# A nanobody against a bacterial RNA 2',3'-cyclic phosphodiesterase

Our target, a bacterial RNA 2',3'-cyclic phosphodiesterase: MRAFIAFPLPSSIKERLKEIEESLKGYPIKAKWVKPENLHLTLKFLGEIEEEKIADLKKILEEMSNLSKIEVKLTNFGFFPSSSNPRVFFVSLDKEKELNLIDQKLEEKLAPLGFPQEQRFKAHITLARIKEKKNIHLLKEKIKEVRLEEKFFLSQITLFKSILTPSGPIYEEIFKINLKE

Our starting nanobody: QVQLQESGGGLVQPGGSLRLSCAASGFTSGFYRESWVRQAPGEGREWVSDIIAQLGAEFYADSVKGRFTIARDNVKNTLYLLMDSLKSDDTAVYYCARGVFDIEFGGLEDLDHWGQGTQVTVSS

The two are predicted to dock like this:
């Protein structure tokens, strides 16, 4: 199965991001927008895994439950690989050092199971795939007007199964853990 | 200025082996999905395999699992497809392609750059 580990987002944050996406869809840009129900903060993409690994992954996530929940704020919009070559449109978060530490701890625990450590973790929430660069300057101007004031807690680390469909991926929760208060 | 260039195609007998290569140039540092995709005569494009080298993640279509291996040489910036136990229905033009990786976007339409293709013909 195709799987990944992520922070799910509170419903209020998904609603706010949905409003932002809808306000941006009125511009003449060609983009594929993430469905609101699929909005998340990825910690680790696991690739293709056998079902036998789920028990080991569950143990690892349970070992992460001694970590405290993190209060974060949406900060800035951005593009991967870069603003001049925009392919993926995203929003970033504060608390980057704390999020990097959680990712590092998770990756260290995953390494004995055969999951290579990634050194370039950047916490982000993907909003869209940019299909063409045409008119992207209009999006860049519009996002300057969007205020990102929302604070929320990242309190759960969840293992997701990803099922590719013609209408986009469907994410199914396999297992979650709660971080400490 | 971004280029992908395939090589290593040819005529081979059923049960034979080939190694395809894809040389990449002009790409900036980034988090890429690198793919092999094939197109048989009169058919649509069929995804064959992905690699996301930074994650050590490799994926294969069911039709090629156990017979094909995707690999990457980071020093040469070259993608490979090692094809073993070739069958007549593996006959196709094989393309390498690359796109910015994101878990939301795993379709063929999410591959940004394509090579010109190399012909593989499996014939007795």
């Amino acid at each position: 199965m195709r799987a990944f580990i992520a922070f799910p987002l509170p419903s209020s944050i998904k609603e706010r991001l949905k409003e932002i996406e809808e306000s941006l869809k009125g511009y003449p840009i060609k983009a594929k927008w993430v469905k609101p129900e699929n909005l998340h903060l990825t910690l680790k993409f696991l690739g293709e895994i056998e079902e036998e690994k789920i028990a080991d992954l569950k143990k690892i996530l349970e070992e992460m439950s001694n970590l405290s929940k993190i209060e974060v704020k949406l900060t800035n919009f951005g593009f991967f690989p870069s603003s001049s070559n925009p392919r993926v449109f995203f929003v970033s978060l504060d608390k980057e050092k704390e999020l990097n530490l959680i990712d590092q701890k998770l990756e260290e625990k995953l390494a004995p199971l055969g999951f290579p450590q990634e050194q370039r973790f950047k916490a982000h929430i993907t909003l869209a795939r940019i299909k063409e660069k045409k008119n992207i300057h209009l999006l860049k101007e519009k996002i300057k007007e969007v205020r990102l004031e929302e604070k929320f807690f990242l309190s759960q680390i969840t293992l997701f199964k990803s099922i590719l469909t013609p209408s986009g991926p469907i994410y199914e929760e396999i297992f979650k853990i709660n971080l400490k208060e | 200025q971004v280029q992908l260039q395939e090589s290593g195609g040819g005529l081979v007998q059923p049960g034979g082996s080939l190694r395809l290569s894809c040389a990449a140039s002009g790409f900036t540092s980034g988090f890429y999905r690198e793919s092999w995709v094939r197109q048989a005569p009169g058919e649509g494009r069929e995804w064959v395999s992905d690699i996301i080298a930074q994650l050590g993640a490799e994926f294969y279509a069911d039709s090629v699992k156990g017979r094909f291996t995707i690999a990457r040489d980071n020093v040469k910036n070259t993608l490979y497809l090692l094809m073993d136990s070739l069958k007549s229905d593996d006959t196709a033009v094989y393309y390498c392609a690359r796109g910015v990786f994101d878990i939301e976007f795993g379709g063929l339409e999410d591959l940004d750059h394509w090579g010109q293709g190399t012909q593989v013909t499996v014939s007795s």

The site lay mostly on the target's strands, offering hydrophobic Phe4, Phe45 and Val88, polar Thr126 and Tyr171, and basic Lys32, Arg87 and Arg129, with Lys131 on a loop. The nanobody met it mainly through its CDR2 and CDR3 loops. Numbering here is sequential along each chain, without an antibody scheme.

Keep in mind that every structure and binding change came from a computational model, and none was observed experimentally. Each variant was built on and compared with the current lead, initially the starting nanobody.

## The middle of CDR3

We begin with Ile103Glu in CDR3, for which predicted affinity fell sharply. Isoleucine had rested against the target's Phe4 and Phe45, whereas the variant could not be placed reliably. Those aromatic rings probably made poor neighbours for a charge.

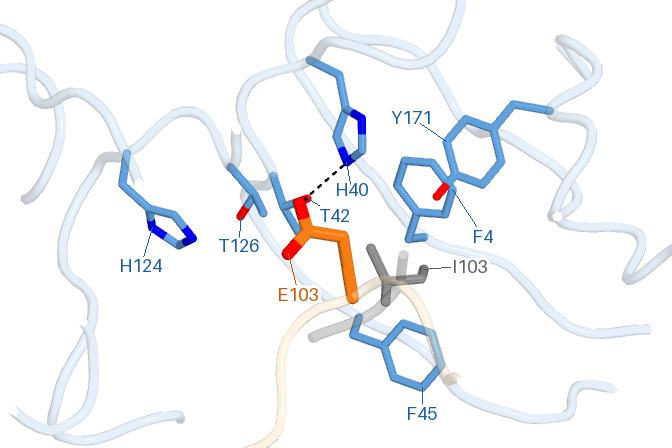
Ile103Glu near target Phe4 and Phe45, with the old side chain gray, the new one orange and target residues blue. Each close-up shows one of several predicted models, with close polar atoms joined by dashes; the text goes by what most predictions agree on, which may be fewer bonds.

Next came Glu58Thr in CDR2 with Glu104Asn and Leu111Phe in CDR3, and the modelled interaction got much stronger. Asn104, shorter and neutral, kept the packing on target Val34 and the hydrogen bond to Tyr171 but left Pro169. Thr58 and Phe111 only grazed the target. Elsewhere, binder Ile52 reached target Phe45, the Ile103 backbone bonded to Tyr171, and binder Ser29 lost its hydrogen bond to target Arg120. No substitution could be credited alone, and all three went forward in the current lead.

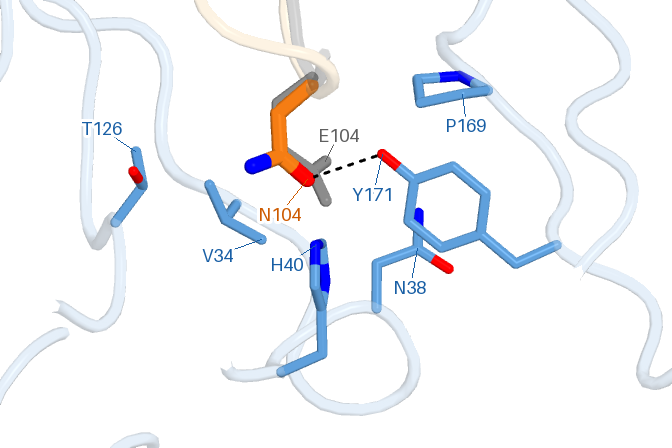
Glu104Asn beside target Val34, Pro169 and Tyr171.

Asn104Asp, Gly106Asp and Leu108Ile, all in CDR3, were together strongly disfavored by the calculation. Asp104 kept asparagine's contacts, Asp106 gained a salt bridge to target Arg2, and Ile108 stayed off the surface. Binder Ser29 even recovered its hydrogen bond, so the contacts did not explain the loss.

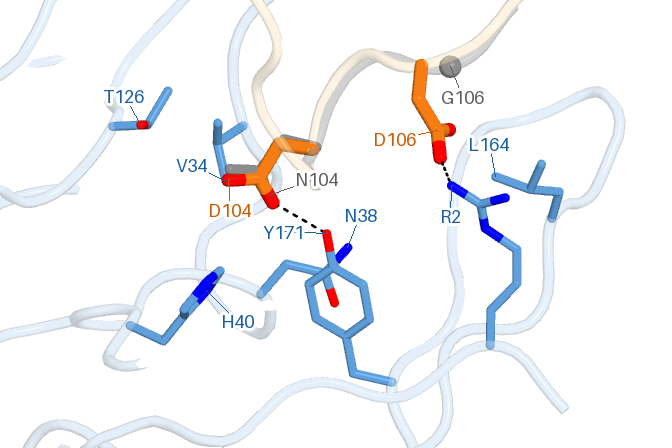
Asn104Asp and Gly106Asp with target Arg2, Val34 and Tyr171.

With Gln54Ser in CDR2, plus Ile103Pro and Asn104Asp in CDR3, predicted affinity fell steeply. Gln54 had been marginal, while positions 103 and 104 had both bonded to target Tyr171. No dependable complex emerged. Asp104 had now appeared in two poor variants, though never alone.

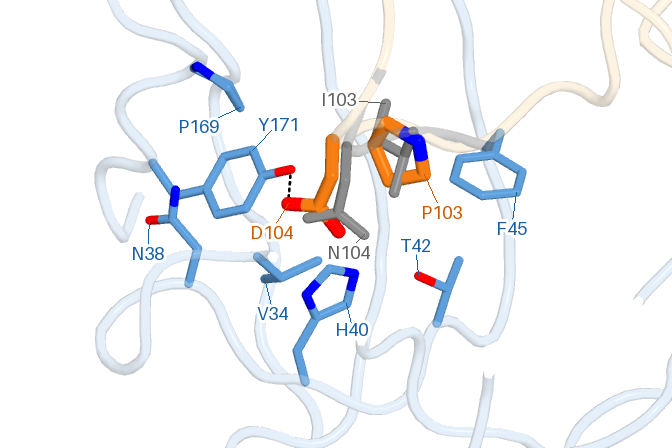
Ile103Pro and Asn104Asp near target Val34, Phe45 and Tyr171.

## The target's basic patch and Thr126

Asp112Tyr, late in CDR3, was computed to be highly unfavorable. Aspartate had formed salt bridges with target Arg87 and Arg129. Tyrosine packed against both and made hydrogen bonds, and binder Asp110 picked up a bridge to Arg129, while binder Val100 lost its backbone bond there and Ile52 its packing. The new contacts apparently could not replace a well-placed negative charge.

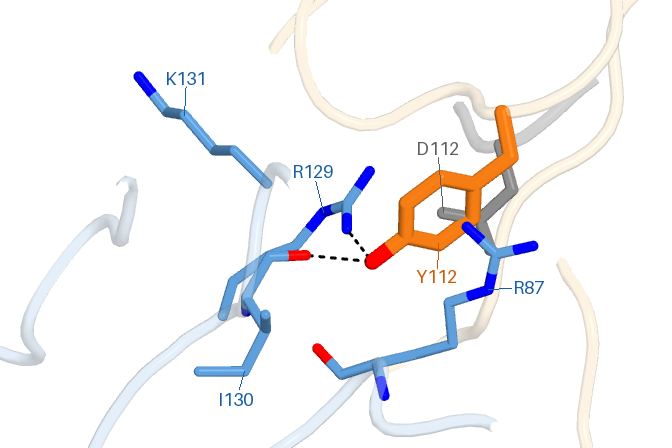
Asp112Tyr among target Arg87, Arg129 and Ile130.

Asp102Phe, also in CDR3, made the modelled interaction much weaker. Aspartate had sat against target Thr126 and hydrogen-bonded to it; with phenylalanine, the binding geometry was uncertain. The ring could not supply that bond and may have been too bulky.

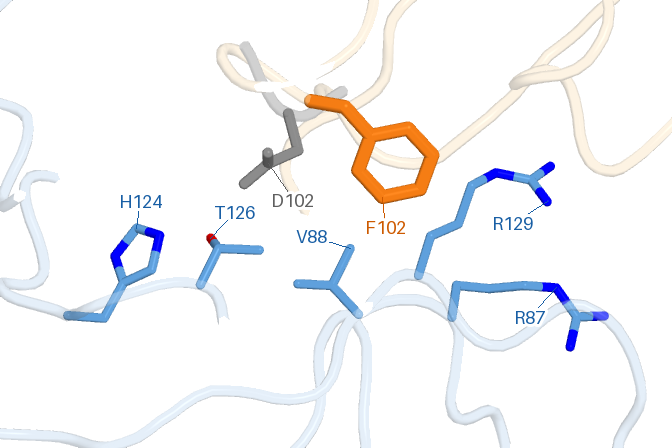
Asp102Phe beside target Val88, His124 and Thr126.

The CDR3 combination of Gly99Tyr, Asp102Gln and Asn104Tyr was heavily disfavored by the calculation. The original residues had lain by target Arg129, Thr126 and Tyr171, respectively. Every replacement was larger, which suggested crowding, but there was no trustworthy structure to check.

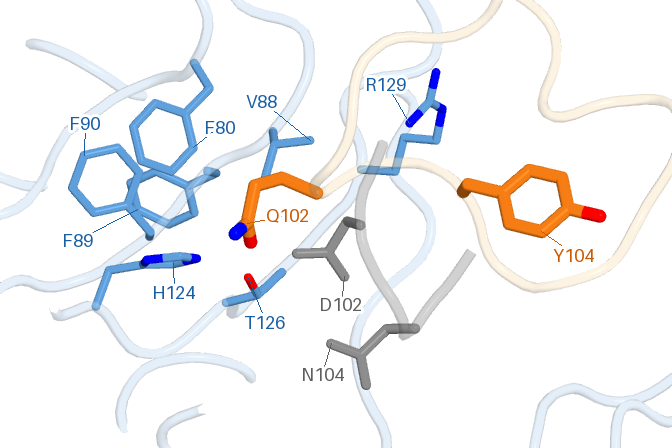
Asn104Tyr and Asp102Gln, laid onto the earlier design's pose, with target Val88, Thr126 and Arg129.

## Around the target's Phe45 and Arg120

Ile103Pro, Gly106Met and Glu109Asp in CDR3 left predicted affinity about level and were not kept. Proline lost target Phe4 but retained Phe45 and the backbone bond to Tyr171. Met106 brushed the surface, and Asp109 kept the salt bridge to target Lys32 while adding one to Lys131. Gains and losses may have cancelled; in this company, at least, proline was tolerated.

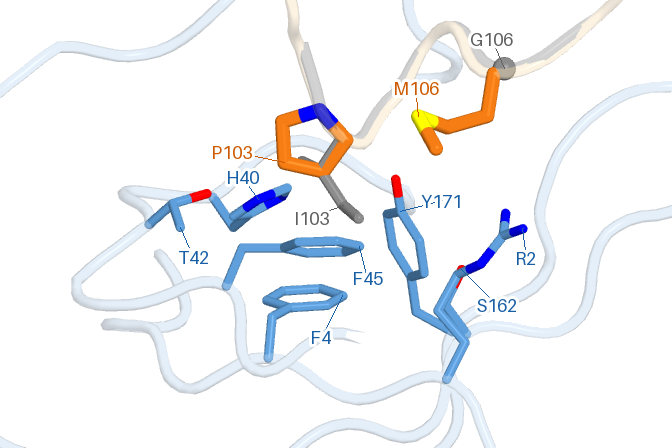
Ile103Pro and Gly106Met with target Arg2, Phe4, Phe45 and Tyr171.

Gln54Tyr in CDR2 was computed to be roughly neutral. Glutamine had skimmed target Glu118 and Arg120, whereas tyrosine packed against Arg120, as binder Phe31 now did too. Extra contact with this loop brought no evident benefit, and Gln54 stayed.

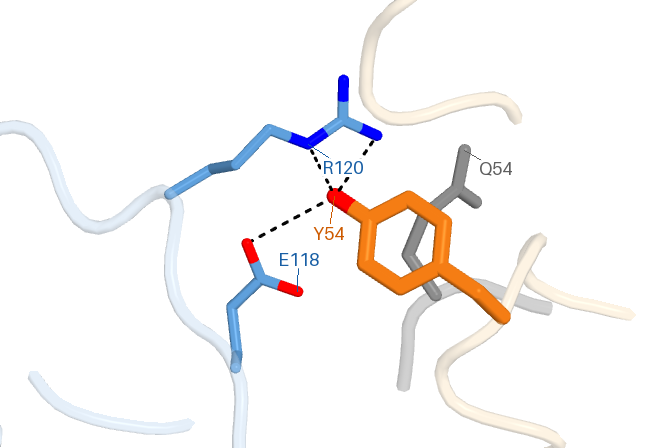
Gln54Tyr beside target Glu118 and Arg120.

When Asp50Trp and Phe59Trp in CDR2 joined Asn104Gln, the modelled interaction weakened greatly. Asp50 had hardly reached the target, but Phe59 had nestled against its Arg2, Phe45, Gly47 and Glu48. No convincing arrangement was found, perhaps because the larger side chains no longer fitted.

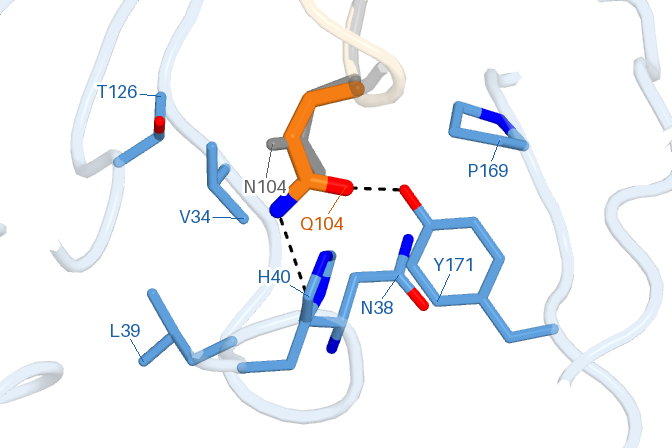
Asn104Gln near target Val34, Pro169 and Tyr171.

Phe59Tyr, Asp102Val and Asp110Tyr together sent predicted affinity far down. They altered the CDR2 ring against target Phe45, the CDR3 partner of Thr126, and the carboxylate that had bridged Lys32 and Lys131. The complex was left unresolved, and any of the three could have contributed.

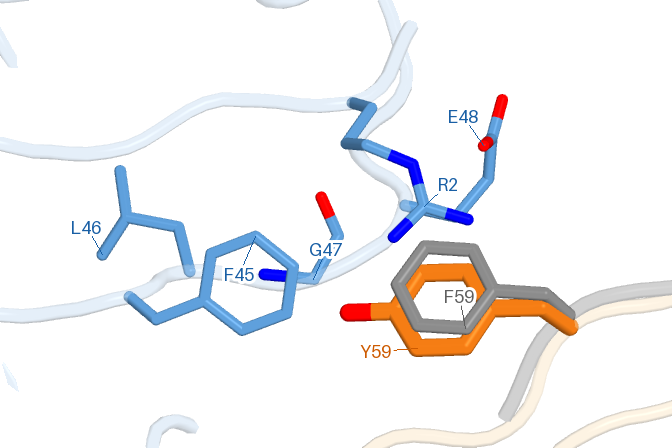
Phe59Tyr, laid onto the earlier design's pose, with target Arg2, Phe45 and Glu48.

Asp102Ile on its own was strongly disfavored by the calculation, with no settled binding mode. Isoleucine is smaller than phenylalanine but equally unable to hydrogen-bond to target Thr126 through its side chain. That pointed to the loss of the short carboxylate as a likely common cause.

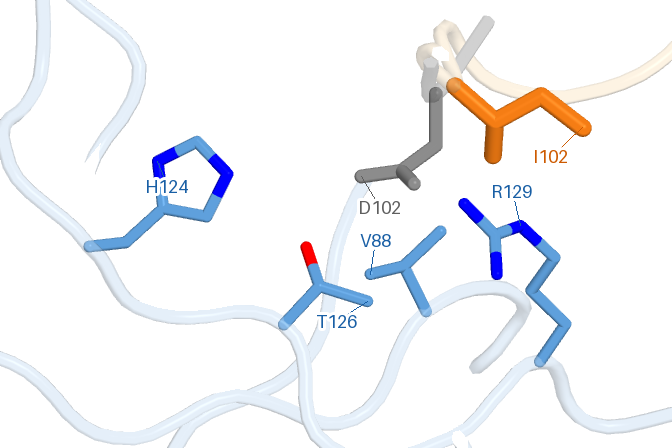
Asp102Ile near target Val88, Thr126 and Arg129.

For Ile52Asp in CDR2, the modelled interaction got far weaker. Isoleucine had leaned on target Phe45, which aspartate scarcely reached. As at position 103, placing a carboxylate near this hydrophobic surface was probably costly.

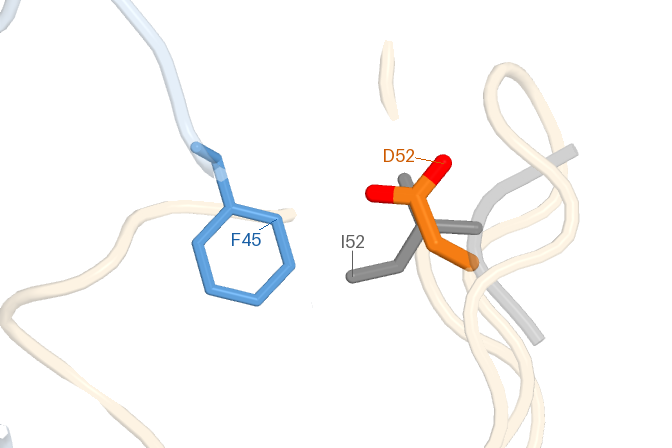
Ile52Asp beside target Phe45.

## CDR1 and the flanks of CDR3

With Phe31Ile in CDR1, predicted affinity rose, and this variant became the current lead. Phenylalanine had made no lasting contact, and isoleucine only brushed target Glu118, so the contacts offered little explanation. Binder Ile52 even lost its packing on target Phe45, suggesting that this contact was itself dispensable.

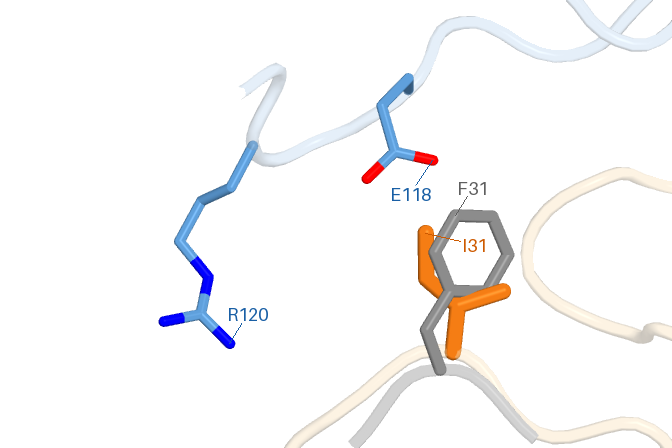
Phe31Ile near target Glu118 and Arg120.

Val100Trp, early in CDR3, left the modelled interaction about as strong as before. Tryptophan traded valine's contact with target Arg87 for one with Phe80, while keeping Pro81, Val88 and the backbone bond to Arg129. There seemed to be room for a larger hydrophobic side chain but no reward for it, and Val100 remained.

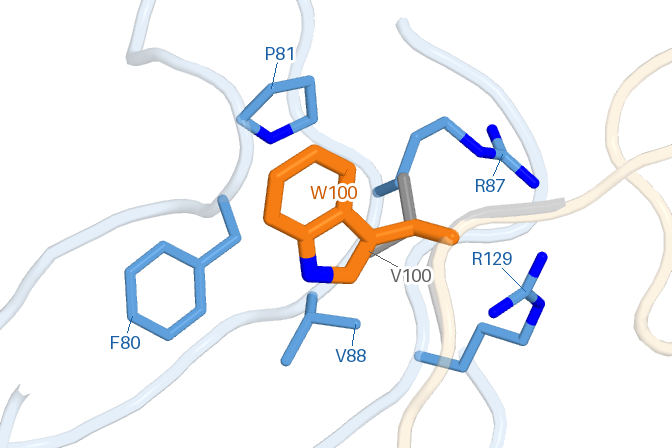
Val100Trp among target Phe80, Pro81, Arg87 and Val88.

Asp112Pro in CDR3 was computed to be unfavorable. The salt bridges to target Arg87 and Arg129 disappeared, leaving proline in faint contact with Arg87. Binder His113 gained a hydrogen bond to that arginine and Ile52 regained its packing, but the missing charge again seemed to matter more.

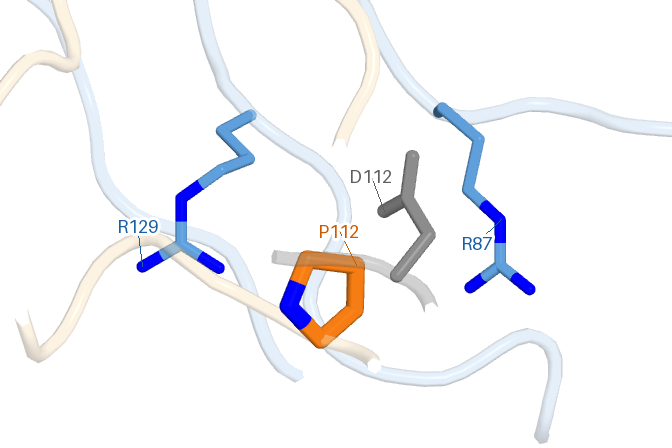
Asp112Pro with target Arg87 and Arg129.

After Tyr32Leu in CDR1, predicted affinity was essentially unchanged. Tyrosine had only just reached target Pro81, and leucine made no persistent contact, so there was probably little to lose. The substitution was not carried forward.

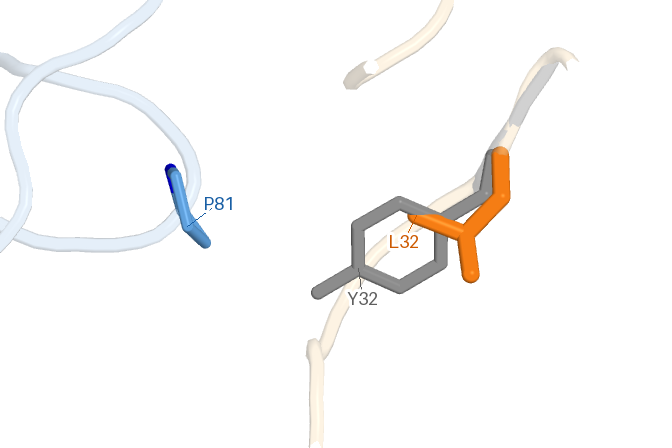
Tyr32Leu near target Pro81.

## The whole interface

The best design overall carried Phe31Ile, Glu58Thr, Glu104Asn and Leu111Phe. Its predicted affinity was far above that of the starting nanobody, and its interface was modelled with confidence.

Its sequence: QVQLQESGGGLVQPGGSLRLSCAASGFTSGIYRESWVRQAPGEGREWVSDIIAQLGATFYADSVKGRFTIARDNVKNTLYLLMDSLKSDDTAVYYCARGVFDINFGGLEDFDHWGQGTQVTVSS

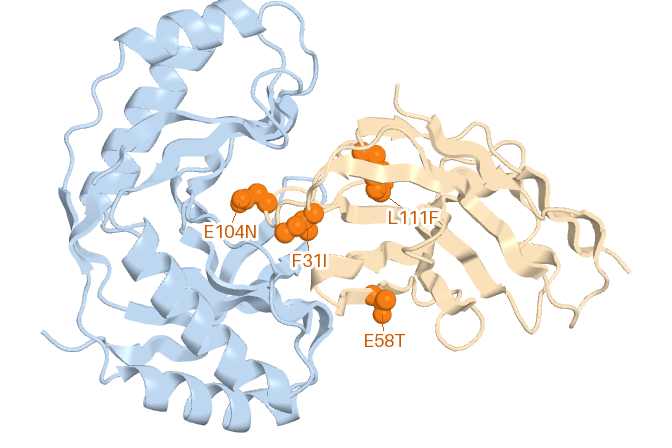
The whole final complex, with the target pale blue, the binder pale orange and the side chains that differ from the start as orange spheres.

So what did this target want from a binder? The predictions favored hydrophobic cover for target Phe45, supplied by binder Leu55, Ala57, Phe59, Phe101 and Ile103, with binder Val100 and Phe105 packing against neighbouring surfaces. They favored short polar side chains in the middle of CDR3: Asp102 for target Thr126 and, less certainly because it was never varied alone, Asn104 for target Tyr171. Facing the target's lysines and arginines, the favored designs held acidic Glu109, Asp110 and Asp112, with the clearest evidence at 112.

Extra bulk at binder positions 54 and 100 gained nothing in the calculation. The changes it argued against were placing a carboxylate at 52 or 103, beside the target's aromatic surface, and giving up the aspartate at either 102 or 112.